# Editing a nanobody against a RelE/StbE toxin

The target is the RelE/StbE replicon stabilization toxin from a Candidatus Saccharibacteria bacterium.

Target sequence: MKAKLVFTKKAQKELGRLDAQTRKRIAIKLQYYLEQEKPLEHARPLVHSSLGSFRFRVGHYRIAFDKEGSKYVVVSVIHRKNAYKK

Starting nanobody, numbered sequentially along the chain: QVQLVESGGGLVQAGDSLRLACAASGITSSIDVQGWFRQAPGKEREYIARILVVLGIAYYADSVKGRYTISRDNAKNTAYLQMNSLKPEDTANYYCAAAAAITARFTTSVVDYWGQGTQVTVSS

Predicted structure:
């Protein structure tokens, strides 16, 4: 079963605010993870997240996603300065 | 549901260029990948290129790298395939394809929507 990646509408909007070079860096890293046999080895769990939530970093951005079986749902893309705000 | 309509095919000579367009309509917010396959007579559909809708990044099959460029006008929900330096072996029916999800490889098994195809014929 090959991994599938989708974006929430929130994540789509957040990605749309980024410049093209940053989106390219995110795409390259996401593609690399999709090619791995165990993609979650490269992601860190969110300590206070509900079931299945994980993150990884691309530059100054954190990409959070949920795992739904073999489908990975990107739920947010935020600058690391904002990742610790309440 | 998404509908895909290709245009821009035709008869050209070797060395010529062509630009294909694929207009998407319907619930187009449901697709994250748009791309192109081609099928020569007697052969299976061959992946050519794809573009990630949200991320805006293009990928190409080795067979067309350097000669083809895929782009997308997100306001029009239209993908374009610029084909340069065409060769007789590029002769095929060209199909627009779209998928709801991004996967490591863009294969026929992950495509959710297909166009009806546009013929490109390259004479020597």
């Amino acid at each position: 079963m090959k991994a599938k990646l989708v974006f929430t509408k929130k994540a789509q909007k957040e990605l749309g605010r980024l410049d093209a070079q940053t989106r390219k860096r995110i795409a390259i890293k996401l593609q690399y993870y999709l090619e791995q046999e165990k993609p979650l080895e490269h992601a860190r769990p969110l300590v206070h997240s509900s079931l299945g939530s994980f993150r990884f970093r691309v530059g100054h951005y954190r990409i959070a996603f949920d795992k739904e079986g073999s489908k990975y749902v990107v739920v947010s893309v935020i600058h690391r300065k904002n990742a610790y705000k309440k | 549901q998404v509908q895909l309509v290709e245009s821009g095919g035709g008869l050209v000579q070797a060395g010529d260029s062509l630009r294909l367009a694929c207009a998407a309509s319907g619930i187009t917010s449901s697709i994250d990948v748009q791309g192109w396959f081609r099928q020569a007579p007697g052969k299976e559909r061959e992946y050519i290129a794809r573009i990630l809708v949200v991320l805006g990044i293009a990928y190409y099959a080795d067979s067309v790298k350097g000669r083809y460029t895929i782009s997308r006008d997100n306001a029009k929900n239209t993908a374009y395939l610029q084909m340069n330096s065409l060769k007789p072996e590029d002769t095929a029916n060209y199909y627009c394809a779209a998928a709801a999800a991004i996967t490591a490889r863009f294969t026929t098994s992950v495509v959710d929507y297909w166009g009806q195809g546009t013929q490109v014929t390259v004479s020597s």

Every structure and binding effect described here is a computational prediction, not a measurement.

1. Is Asp32→Glu + Leu55→Val likely to make the binder stickier? No, likely far less sticky. The binder's Leu55, in CDR2, rests against target Phe7, Leu15 and Ala27, while its Asp32, in CDR1, only grazes the target. The variant has no reliable bound arrangement. Shorter valine may underfill that hydrophobic patch, though Glu32 could also be responsible.

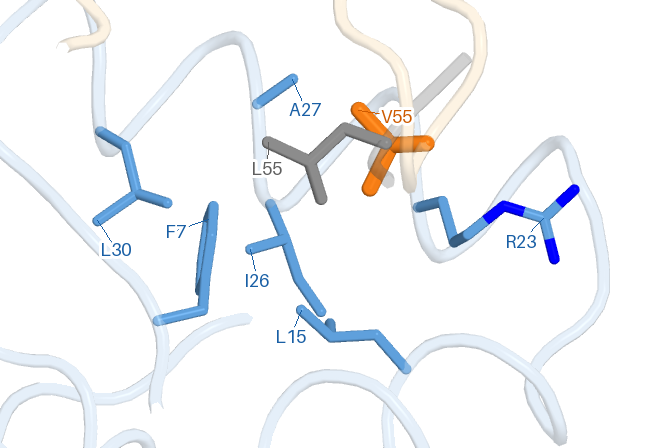
Leu55→Val overlaid on the earlier pose near target Phe7, Leu15 and Ala27, with the old side chain gray, the new one orange and target residues blue. The close-ups each come from a single predicted structure, whose polar contacts are dashed; the text goes by what most predictions agree on, which may be fewer bonds.

2. Imagine the best design so far with Ser29→Ala + Tyr59→Leu. How would its affinity compare? It is predicted to be comparable. Binder position 29 makes no lasting contact either way, and Leu59 brushes target Gln31 much as tyrosine did, which suggests that both are peripheral. Neither edit is kept.

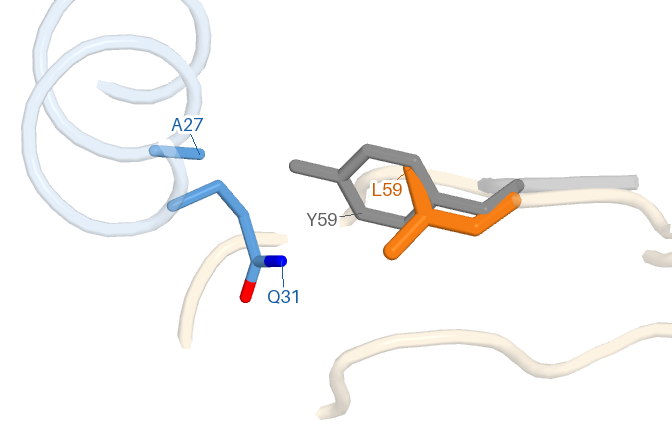
Tyr59→Leu beside target Ala27 and Gln31.

3. What would Leu55→Phe + Arg105→Tyr do to complex formation? It is predicted to be favored, and both edits are kept. The binder's Phe55 retains leucine's partners and also reaches target Arg23, Ile26 and Leu30. Its Tyr105, in CDR3, skims target Glu35, where arginine made no lasting contact. The larger ring plausibly fills the patch better, but the edits' effects cannot be separated.

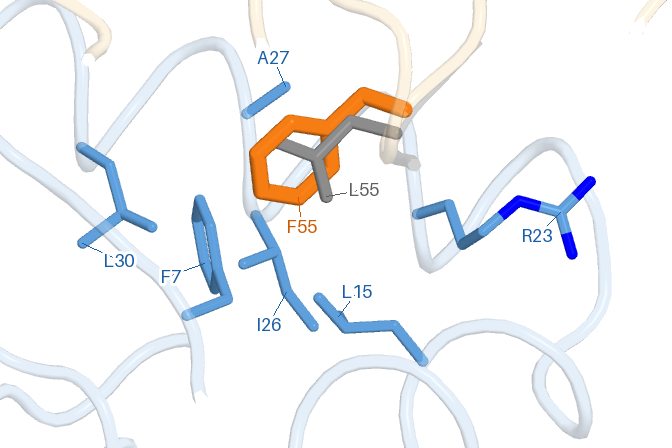
Leu55→Phe among target Phe7, Leu15, Arg23, Ile26, Ala27 and Leu30.

4. Is Gly56→Gln + Ile57→Val likely to make the binder stickier? Yes, likely stickier, so both edits carry forward. The contacts do not explain why. The binder's Gln56 stays clear of the target, Val57 meets target Lys24 and Ala27 as isoleucine did, and Phe55 loses touch with target Leu30.

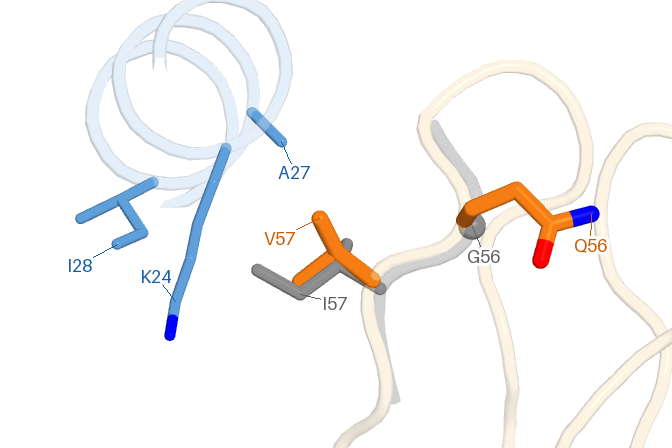
Gly56→Gln + Ile57→Val near target Lys24, Ala27 and Ile28.

5. How would affinity compare with Ile102→Gly + Ala104→Ser? It is predicted to be far lower. In the best design so far, CDR3's Ile102 forms a backbone-to-backbone hydrogen bond with target Leu5 and leans on Leu5 and Phe7. The binder's Ala104 lies against target Leu34 and Glu35, its backbone bonding to Gln31. The variant finds no dependable placement, perhaps because glycine removes hydrophobic surface or serine brings a hydroxyl into a snug spot.

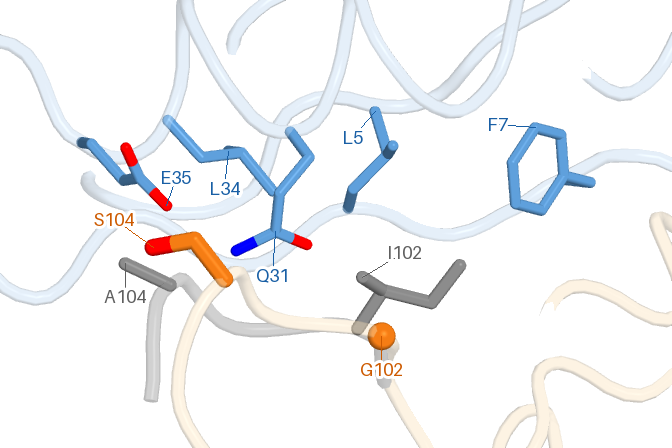
Ile102→Gly + Ala104→Ser overlaid on the earlier pose, with target Leu5, Phe7, Gln31, Leu34 and Glu35.

6. What would Phe55→Pro + Ala104→Gly do to complex formation? It is predicted to be strongly disfavored, with no convincing bound structure. Proline replaces the binder's ring beside target Phe7 and Leu15 and constrains the backbone, while glycine removes the methyl group beside target Leu34. Either loss could matter.

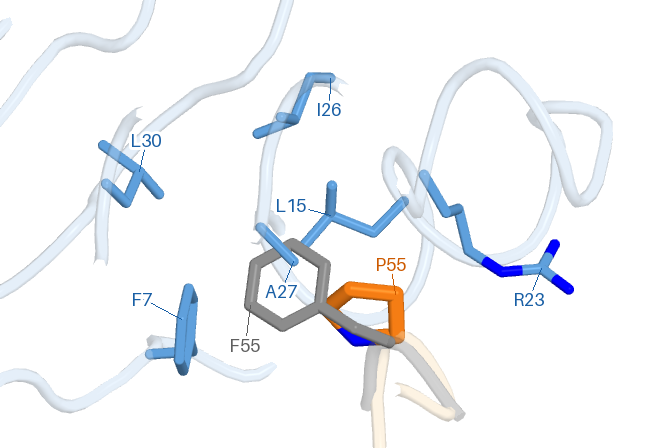
Phe55→Pro overlaid on the earlier pose, near target Phe7, Leu15, Ile26 and Ala27.

7. Is Asp32→Tyr + Val54→Tyr likely to make the binder stickier? Yes, likely stickier, and both edits are kept. Where aspartate only grazed the target, the binder's Tyr32 lies against target Val6 and Phe7 and hydrogen-bonds to Gln12 and the Phe7 backbone. Its Tyr54 gives up valine's contact with target Leu15 but adds a hydrogen bond to Gln12. The binder's Phe55 also regains target Leu30 and forms a backbone hydrogen bond with Arg23. Tyrosine's ring and hydroxyl seem to suit this partly polar surface.

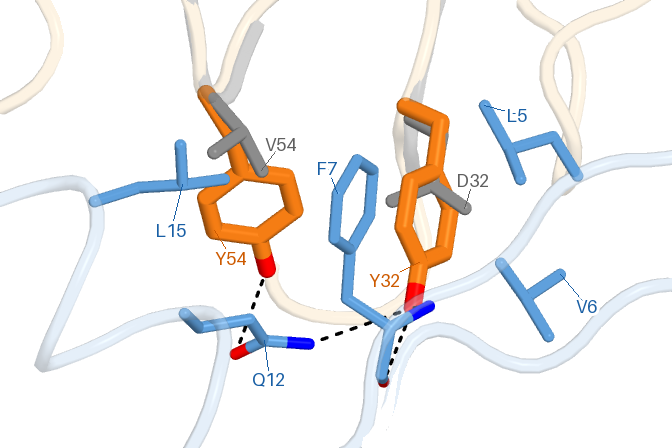
Asp32→Tyr + Val54→Tyr beside target Val6, Phe7, Gln12 and Leu15.

8. How would affinity compare with Ala100→Tyr + Val110→Thr? It is predicted to be roughly unchanged, and neither edit is kept. Neither new CDR3 side chain engages the target, although Ala100 brushed target Val6. The binder's Tyr32 loses target Val6 and Phe7, while its Ile31 gains Phe7 and Gln12 and its Tyr54 gains Leu15. These shifts may cancel out.

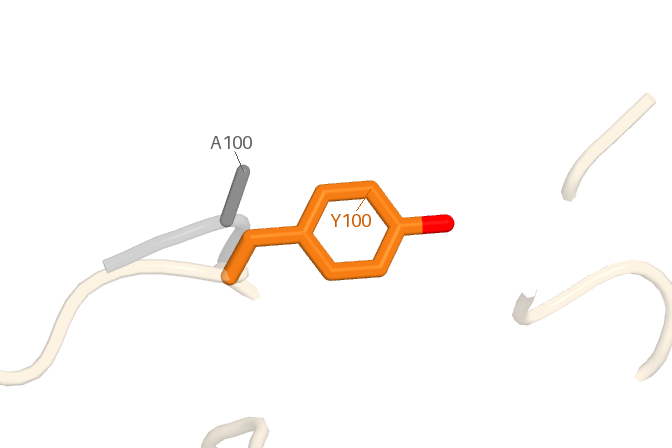
Ala100→Tyr, with no target residue close enough to draw.

9. What would Ser29→Tyr + Val110→Thr do to complex formation? It is predicted to be unaffected, so the best design so far stands. Neither binder position holds a contact before or after, which probably leaves the added ring nothing to contribute.

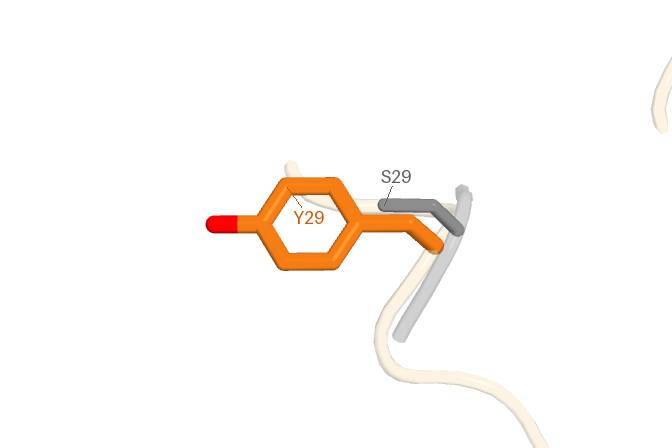
Ser29→Tyr, with no target residue within drawing range.

10. Is Ser29→Tyr + Thr108→Glu likely to make the binder stickier? No, likely unchanged, and the edits are dropped. This time the binder's Tyr29 skims target Lys9 and Gln12, apparently too lightly to matter. Its Glu108, like the threonine it replaces, finds no partner on the target.

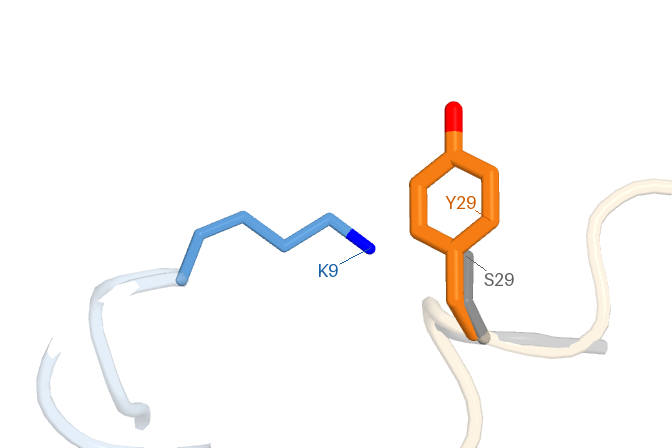
Ser29→Tyr near target Lys9.

11. Imagine the best design so far with Phe55→Leu + Tyr105→Arg. How would its affinity compare? It is predicted to be comparable, and the reversal is not adopted. The binder's Leu55 keeps target Phe7, Leu15, Ile26, Ala27 and the backbone bond to Arg23, but loses Leu30 and the close fit against Arg23. Its Arg105 no longer grazes target Glu35. The benefit of step 3 thus seems to depend on context, perhaps fading once Tyr32 and Tyr54 help hold the binder.

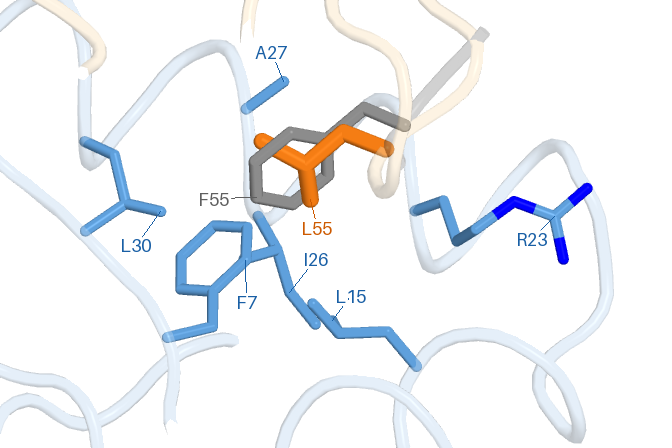
Phe55→Leu among target Phe7, Leu15, Arg23, Ile26, Ala27 and Leu30.

12. What would Tyr32→Phe + Ala104→Leu do to complex formation? It is predicted to be strongly disfavored. The binder's Phe32 still meets target Val6 and Phe7 but lacks tyrosine's hydrogen bonds. Its Leu104 keeps target Glu35 while losing Leu34 and the bond to Gln31, and the binder's Arg50 loses its own hydrogen bond to that glutamine. The missing hydroxyl, crowding by leucine, or both could be the cause.

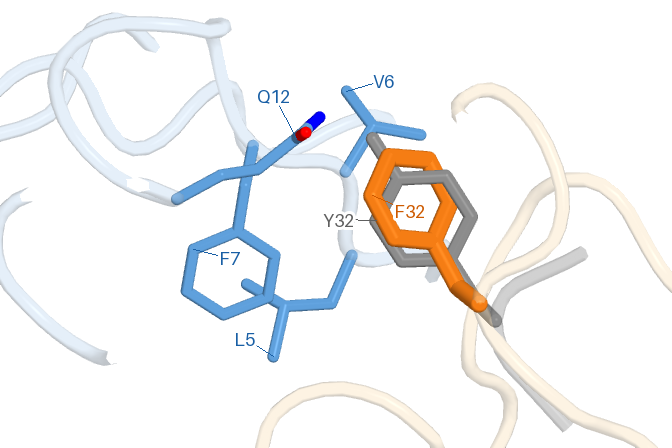
Tyr32→Phe beside target Leu5, Val6, Phe7 and Gln12.

13. Is Val57→Gln + Ile102→Val likely to make the binder stickier? No, likely less sticky. The binder's Gln57 keeps target Ala27 but loses Lys24. Its Val102 preserves the backbone pairing with target Leu5 but no longer reaches Phe7. Each edit gives up a contact, so both may contribute.

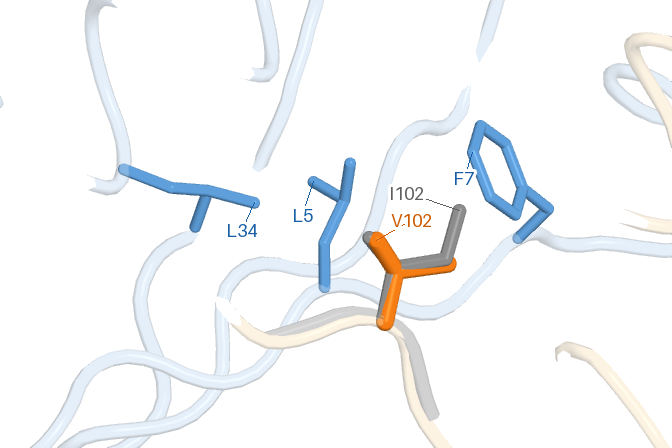
Ile102→Val near target Leu5, Phe7 and Leu34.

14. How would affinity compare with Leu52→Tyr + Ala100→Ser? It is predicted to be about the same, and neither edit is kept. In CDR2, Leu52 only brushed target Ala27, whereas Tyr52 hydrogen-bonds to target Gln31. However, the binder's Arg50 loses its bond to Gln31, so this looks like an even exchange. Its Ser100 grazes target Val6 as alanine did.

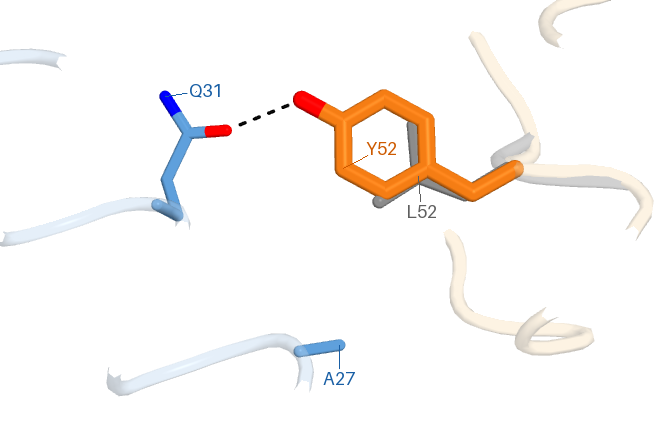
Leu52→Tyr beside target Ala27 and Gln31.

15. What would Phe55→His + Ile102→Leu do to complex formation? It is predicted to be strongly disfavored, and no trustworthy bound arrangement emerges. Both original binder residues touch target Phe7. Histidine may be too polar for that neighborhood, or leucine's different branching may fit poorly against the target's Leu5 strand.

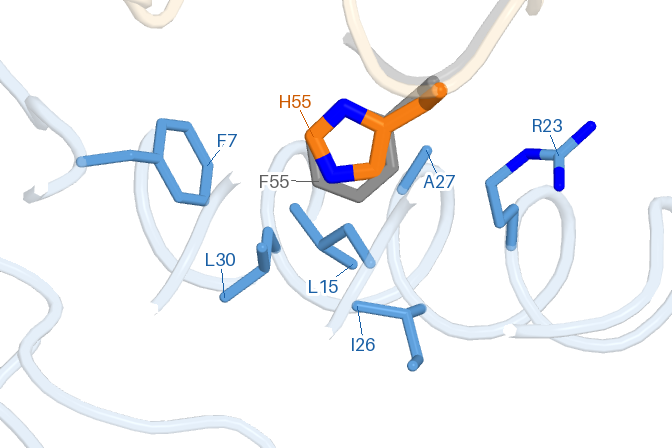
Phe55→His overlaid on the earlier pose, near target Phe7, Leu15, Ile26 and Leu30.

16. Is Leu52→Met + Ser109→Thr likely to make the binder stickier? No, likely unchanged, so neither edit is kept. The binder's Met52 skims target Gln31 as well as Ala27, while its Thr109 loses serine's faint contact with target Lys2. Both changes appear too marginal to count.

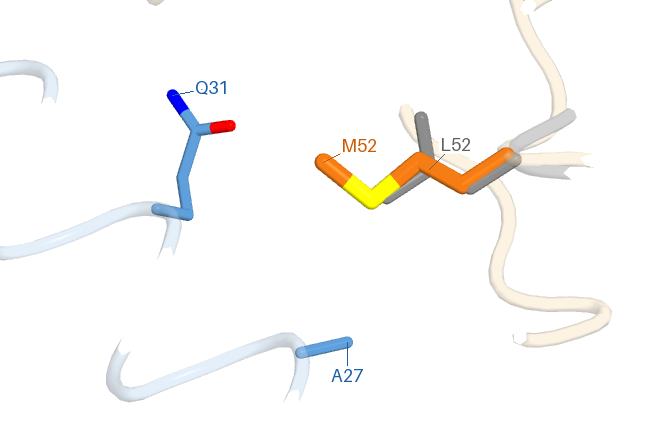
Leu52→Met beside target Ala27 and Gln31.

The best design overall comes from step 7 and is predicted to bind far better than the start, with a confidently modelled interface. It carries Asp32→Tyr + Val54→Tyr + Leu55→Phe + Gly56→Gln + Ile57→Val + Arg105→Tyr.

Final sequence: QVQLVESGGGLVQAGDSLRLACAASGITSSIYVQGWFRQAPGKEREYIARILVYFQVAYYADSVKGRYTISRDNAKNTAYLQMNSLKPEDTANYYCAAAAAITAYFTTSVVDYWGQGTQVTVSS

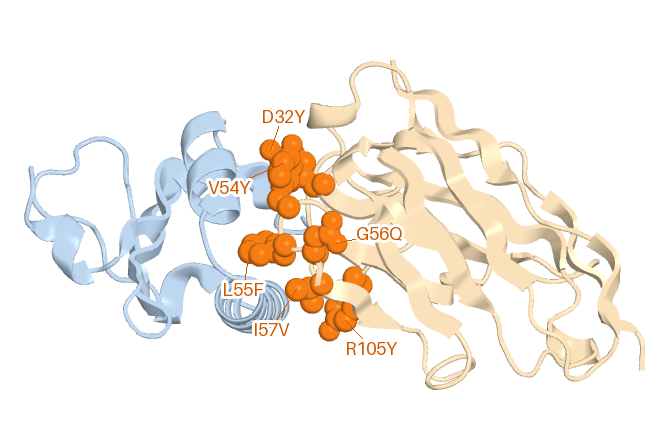
The whole final complex, with the target pale blue, the binder pale orange and side chains that differ from the start as orange spheres.

The predictions favor a sizeable hydrophobic residue at binder position 55, phenylalanine or leucine, against target Phe7, Leu15 and Ala27. They favor tyrosines at binder positions 32 and 54, hydrogen-bonding to target Gln12, and valine at 57 alongside Gln56. In CDR3 they favor Ile102, paired with the target's Leu5 strand and reaching Phe7, and a small alanine at 104 beside target Leu34. The binder's Ala101 and Thr103 rest on target Lys4, and its Arg50 bonds to Gln31, though these were never edited.

Because edits came in pairs, the cautions are inferences. The predictions argue against valine, proline or histidine at binder position 55, glutamine at 57, removing Tyr32's hydroxyl, and replacing Ile102 or Ala104. The edits tried at binder positions 29, 52, 59, 100 and 108 to 110 make little predicted difference.